# Fitting a minibinder to the strand and helix of a DUF1876 protein

A site made of a strand edge beside a helix poses two chemical problems. The strand's backbone needs hydrogen-bond partners, while the helix needs side chains that cover its nonpolar face and accommodate nearby charges. Here the site belongs to a DUF1876 domain-containing protein from Euzebyales, and its partner is a 66-residue minibinder. All structures and outcomes are computed rather than measured, with each effect drawn from comparing predicted interfaces.

Target sequence: MAETKTWTAEVVLEETADHTDATVTLRTGDAECTARGAARRNPHDPNVPRIGEELATARALTELSSKLLEESAKILENHVGHPVKLTR

Starting binder: SKRKKLKATISKEEFMEIISTVRAIMDAIDRASSGGDDGGGVSEIKLLKEFRKAFKKFLDKMRSSS

The binder's strand pairs with the target's, its first helix lies against target Trp7, Ala58 and Leu61, and its second helix meets target Val11, Glu54 and Thr57. This binder is the first working design, meaning the best so far, on which new changes are made. Residues belong to the binder unless marked as the target's.

## Lys4 to Arg and Met62 to Leu

Introducing Lys4 to Arg and Met62 to Leu is predicted to leave binding intact. Arginine keeps the backbone hydrogen bond to target Leu13 and, being positive too, the salt bridge to target Glu53, although packing against that leucine lapses. Leu62, like methionine, only grazes target Ala9 and Val11. Neither change is kept.

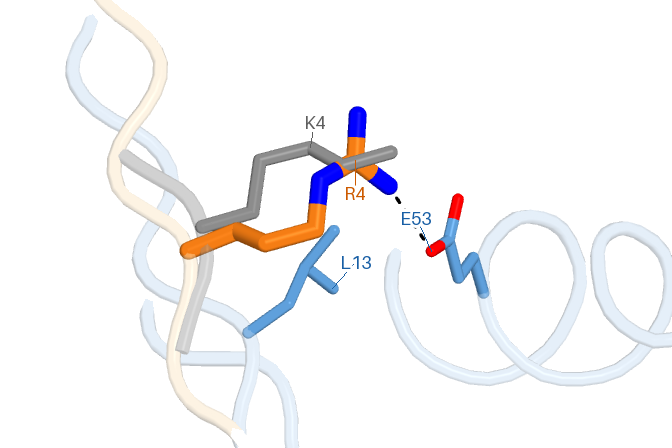
Lys4 to Arg beside target Leu13 and Glu53, with the old side chain gray, the new one orange and target residues blue. Only one of the repeated predictions is pictured each time, with dashes for its possible hydrogen bonds; a bond that most other predictions lack is treated as absent in the text.

## Ile19 to Leu and Phe55 to Ile

The predicted outcome for Ile19 to Leu with Phe55 to Ile, relative to the working design, is a gain. Leu19 still rests against target Leu61 and Ser65. Ile55 retains target Glu54 and Thr57 and adds target Ala58, so a compact branched chain may fit this helix better than a ring. Either change could be responsible, and both are carried forward.

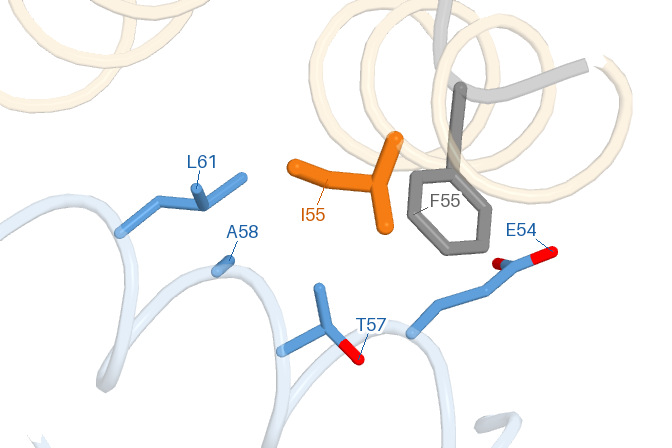
Phe55 to Ile with target Glu54, Thr57, Ala58 and Leu61.

## Ala8 to Gly and Met62 to Leu

When it comes to Ala8 to Gly with Met62 to Leu, modelled binding stays about where it was. The backbone bond from position 8 to target Ala9 needs no side chain and survives. Leu62 covers target Ala9 and Val11, giving up methionine's contact with target Glu10. The working design stands.

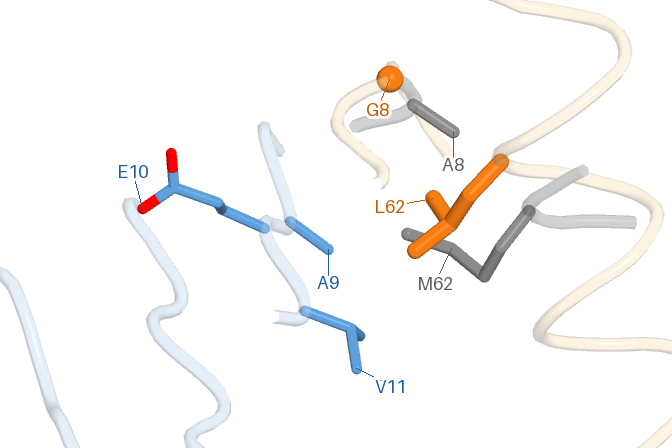
Met62 to Leu and Ala8 to Gly near target Ala9, Glu10 and Val11.

## Ile45 to Leu and Phe58 to Met

Ile45 to Leu with Phe58 to Met, compared with the working design, is predicted to reduce affinity. Position 45 has no lasting contact in either form. Phe58 spans target Val11, Thr57 and Leu61, whereas methionine reaches only the last. The loss probably reflects removing a ring broad enough to bridge strand and helix. Both changes are dropped.

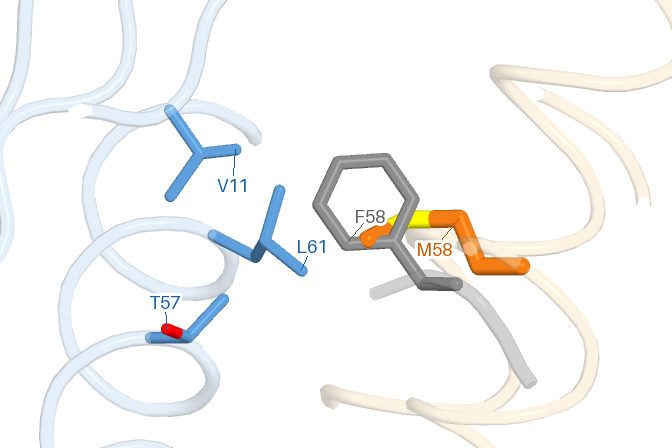
Phe58 to Met with target Val11, Thr57 and Leu61.

## Lys2 to Arg and Ile10 to Val

Evaluated with Lys2 to Arg and Ile10 to Val, the binder is expected to bind about as strongly as the working design. The backbone bonds to target Glu15 and Trp7 persist. Val10 also leans on that tryptophan, while Met62 loses target Val11. Neither change is adopted.

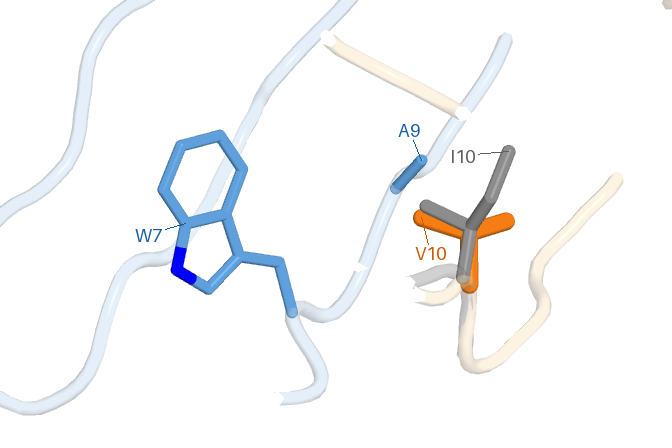
Ile10 to Val beside target Trp7 and Ala9.

## Lys2 to Arg and Val22 to Leu

Lys2 to Arg with Val22 to Leu probably leaves binding just as tight, according to the prediction. Leu22 meets target Leu61 as valine does. Arg2 adds a salt bridge to target Glu15, but Arg63 comes near the like charge of target Arg50, perhaps offsetting it. The working design is unchanged.

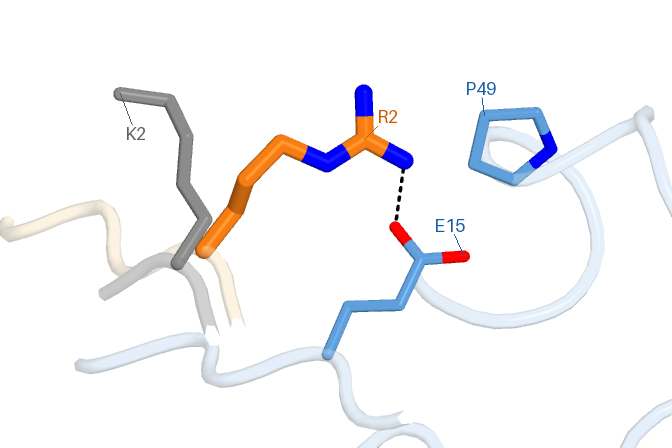
Lys2 to Arg near target Glu15 and Pro49.

## Arg23 to Gln and Leu59 to Asn

Introducing Arg23 to Gln and Leu59 to Asn lowers predicted binding. Glutamine keeps a hydrogen bond to target Ser65 and removes a positive charge near target Arg88, but loses the packing on both and the bond to target Ser66. Polar Asn59 gives up leucine's contact with target Glu54. Either loss could matter, and the pair is discarded.

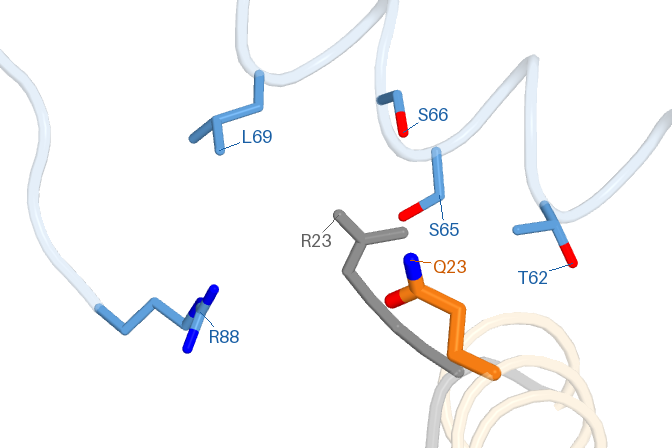
Arg23 to Gln among target Thr62, Ser65, Ser66, Leu69 and Arg88.

## Lys12 to Leu and Met16 to Tyr

The computed outcome for Lys12 to Leu with Met16 to Tyr is a loss against the working design. Leu12 keeps its backbone bond to target Lys5 and its contact with target Trp7, but stops packing against that lysine. Tyr16 loses methionine's hold on the tryptophan, perhaps because a rigid ring adapts less readily. Neither is kept.

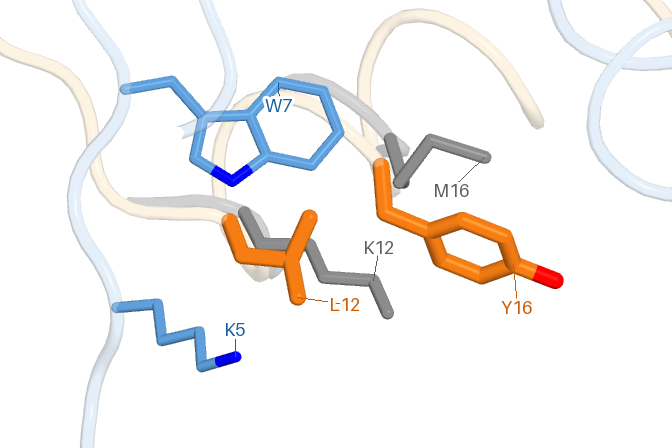
Lys12 to Leu and Met16 to Tyr beside target Lys5 and Trp7.

## Lys4 to Arg and Phe51 to Leu

With Lys4 to Arg and Phe51 to Leu, modelled binding gets better. The contacts do not readily explain why. Arg4 keeps the salt bridge to target Glu53 but approaches positive target Arg50, and Leu51 holds target Ala58 while losing target Leu55. Arg52 replaces Leu59 in packing against target Glu54. Both changes enter the working design.

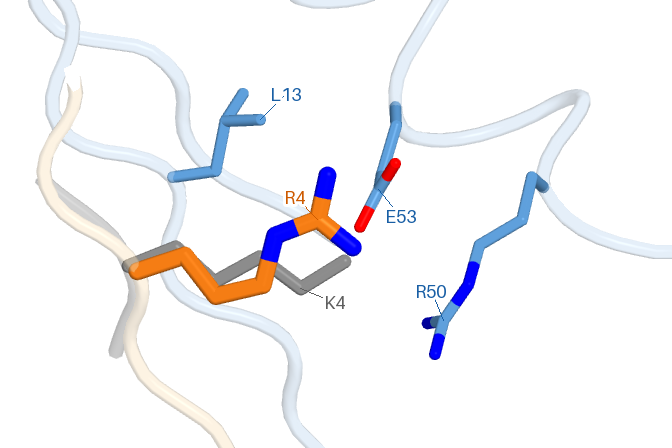
Lys4 to Arg with target Leu13, Arg50 and Glu53.

## Ala8 to Leu and Met16 to Leu

Ala8 to Leu with Met16 to Leu is predicted to preserve the working design's affinity. Leu8 makes the same backbone bond to target Ala9, and its extra bulk adds no contact of its own. Leu16, nonpolar and close to methionine in size, stays against target Trp7. The changes are not retained.

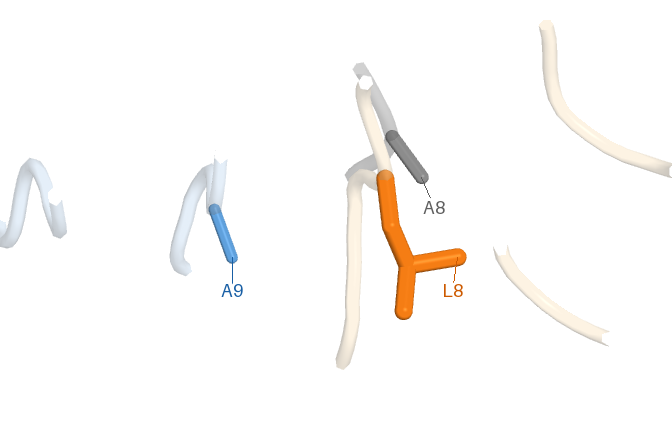
Ala8 to Leu beside target Ala9.

## Met16 to Ser and Met26 to Val

Evaluated with Met16 to Ser and Met26 to Val, the binder is expected to bind more weakly than the working design. The methionines rest on target Trp7 and Ala58 respectively, which their shorter replacements merely brush. Lost reach at either position is a plausible cause, and both methionines stay.

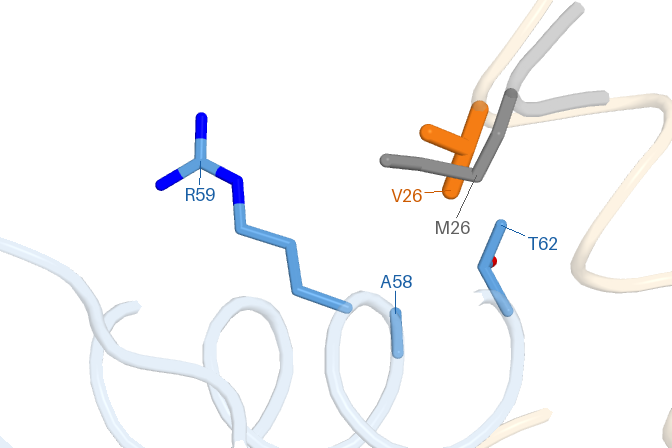
Met26 to Val near target Ala58, Arg59 and Thr62.

## Ala8 to Asp and Met16 to Phe

Ala8 to Asp with Met16 to Phe probably loosens binding, as modelled. The bond to target Ala9 and the packing on target Trp7 both survive, so the contacts offer no clear reason. Aspartate's poor fit to strands, or an awkward ring at position 16, might contribute. Both are dropped.

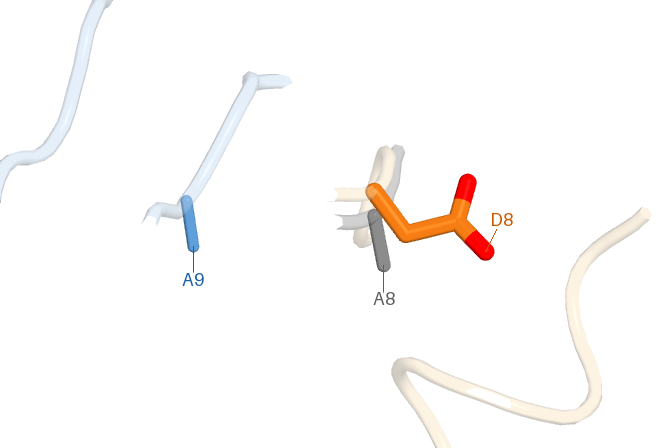
Ala8 to Asp beside target Ala9.

## Lys2 to Gly and Met62 to Val

Introducing Lys2 to Gly and Met62 to Val is predicted to lower binding. Gly2 keeps the backbone bond to target Glu15, though it may make the strand floppier. Met62 lies across target Ala9, Glu10 and Val11, while valine, apparently too short, holds none of them steadily. The working design stands.

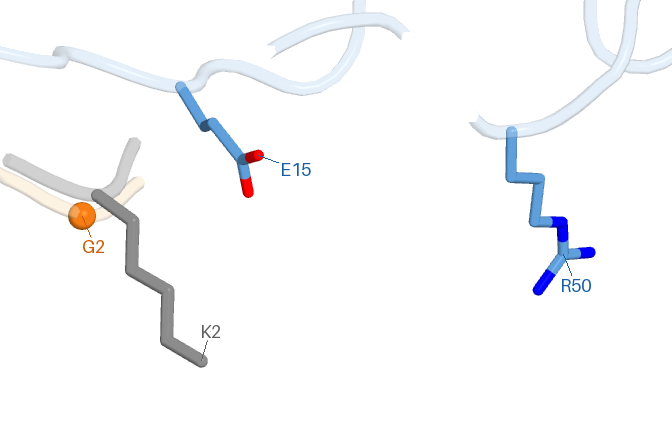
Lys2 to Gly near target Glu15 and Arg50.

## Glu13 to Trp and Ile18 to Met

The predicted outcome for Glu13 to Trp with Ile18 to Met, against the working design, is a wash. Even tryptophan finds no stable contact from position 13. Met18 settles onto target Leu61, which isoleucine only skims, without evident benefit. Neither change goes forward.

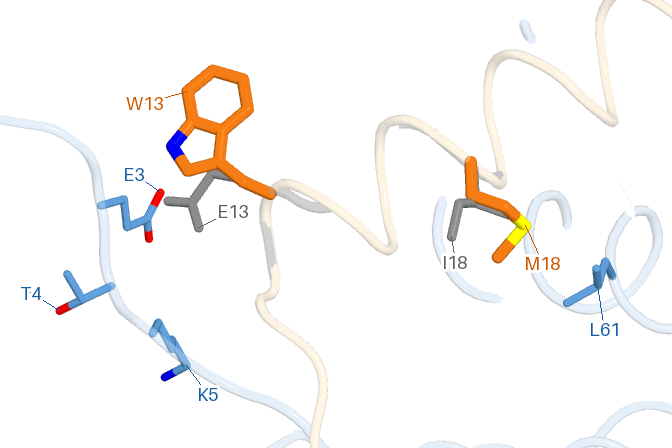
Ile18 to Met and Glu13 to Trp with target Glu3, Thr4, Lys5 and Leu61.

## Val22 to Lys and Lys56 to Met

When it comes to Val22 to Lys with Lys56 to Met, predicted binding gets far worse. The binder cannot be placed reliably, so its new contacts are unknown. In the working design Val22 sits on target Ala58 and Leu61, while Lys56 has no consistent partner. Burying a charge on that nonpolar patch is the likelier cause. Both changes are rejected.

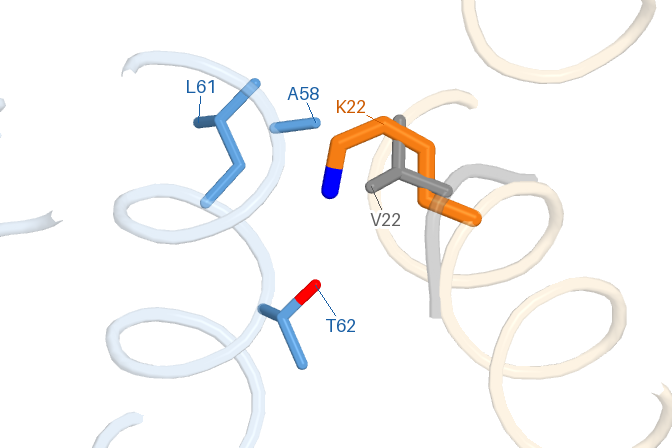
Val22 to Lys with target Ala58, Leu61 and Thr62.

## Lys2 to Arg and Leu6 to Ile

Lys2 to Arg with Leu6 to Ile, compared with the working design, is predicted to enhance affinity. Their backbone bonds to target Glu15 and Val11 are unchanged. Elsewhere Lys7 gains target Glu10 and Leu51 gains target Leu55, while Arg52 loses its salt bridge to target Glu54. Earlier designs with Arg2 show no gain, which hints that isoleucine's preference for strands helps, though no design isolates it. Both are carried forward.

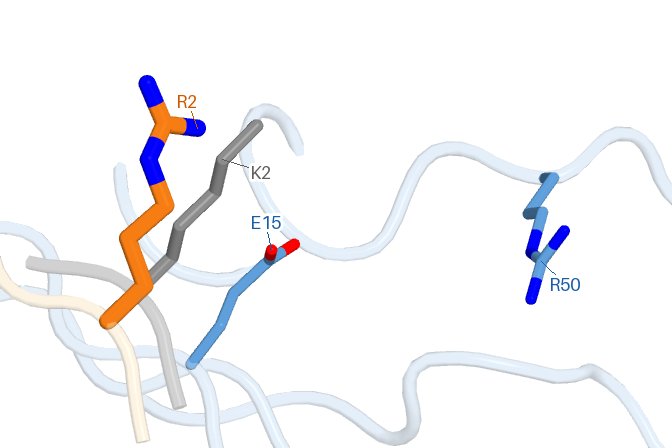
Lys2 to Arg near target Glu15 and Arg50.

## Ala8 to Gly and Phe58 to Leu

Evaluated with Ala8 to Gly and Phe58 to Leu, the binder is computed to bind more weakly than the working design. Gly8 still pairs with target Ala9. Leu58, like methionine earlier, retains target Leu61 but loses target Val11 and Thr57. Since an earlier design tolerates Gly8, suspicion falls on the missing ring. Neither is kept.

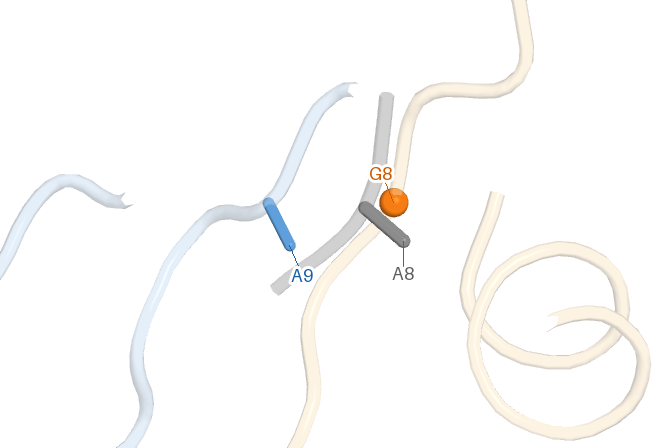
Ala8 to Gly beside target Ala9.

## Lys5 to Val and Lys56 to Gln

Lys5 to Val with Lys56 to Gln probably leaves predicted binding just as tight. Valine covers target Glu10 and Val12 as lysine does, suggesting that charge is dispensable here. Gln56 stays against target Glu54 and adds a hydrogen bond, which may merely replace one to water. The working design is unchanged.

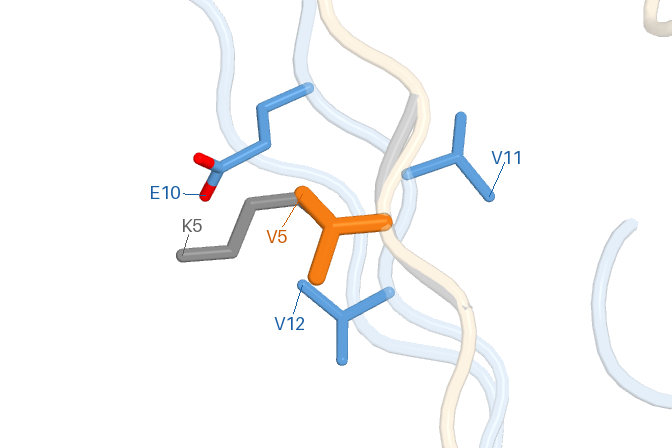
Lys5 to Val with target Glu10, Val11 and Val12.

## Ile18 to Val and Met62 to Glu

Introducing Ile18 to Val and Met62 to Glu sharply lowers predicted binding. Position 18 only skims target Leu61 either way. Glu62 loses methionine's contact with target Ala9, and other packing lapses too, including Phe58 on target Thr57. A carboxylate facing nonpolar strand residues is the likely culprit, because shedding its water is costly. Both changes are dropped.

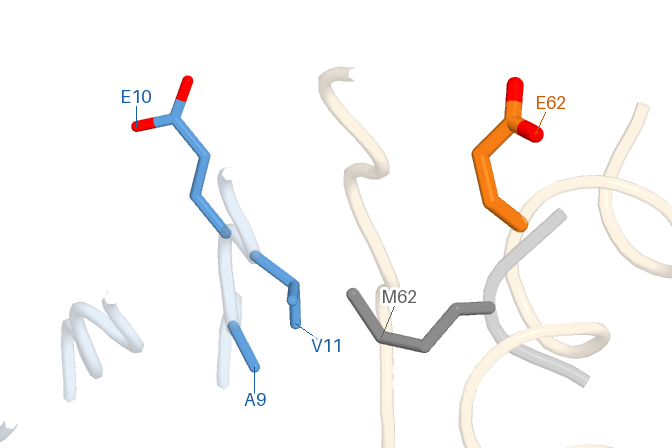
Met62 to Glu near target Ala9, Glu10 and Val11.

## The final design and what this target favors

The best design combines Lys2 to Arg, Lys4 to Arg, Leu6 to Ile, Ile19 to Leu, Phe51 to Leu and Phe55 to Ile. It is predicted to bind far better than the start, with a confidently modelled interface.

Final binder: SRRRKIKATISKEEFMEILSTVRAIMDAIDRASSGGDDGGGVSEIKLLKELRKAIKKFLDKMRSSS

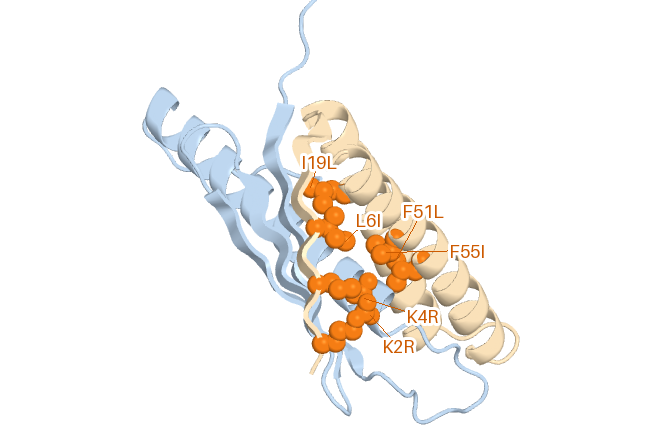
The final complex, with the target pale blue, the binder pale orange and side chains that differ from the start as orange spheres.

The predictions favor a binder strand whose positions 2, 4, 6, 8 and 10 pair through the backbone with target Glu15, Leu13, Val11, Ala9 and Trp7. Side chains here have some freedom, with a positive residue at 4 meeting target Glu53 and isoleucine apparently suiting 6.

On the helices, they favor nonpolar side chains of suitable reach. Phe15, Leu19 and Val22 gather around target Leu61, while Met26, Leu51 and Ile55 cover target Ala58. Methionine or leucine suits position 16 against target Trp7, and position 62 against target Ala9. The best design does without rings at 51 and 55, but phenylalanine appears preferred at 58, where it bridges the target's strand and helix.

Because the changes come in pairs, the cautions are inferences. The predictions weigh most heavily against lysine at 22 and glutamate at 62, both charges facing nonpolar surface. They also disfavor short side chains at 16, 26 and 62, rings at 16, and possibly aspartate at 8, as well as glutamine at 23 combined with asparagine at 59.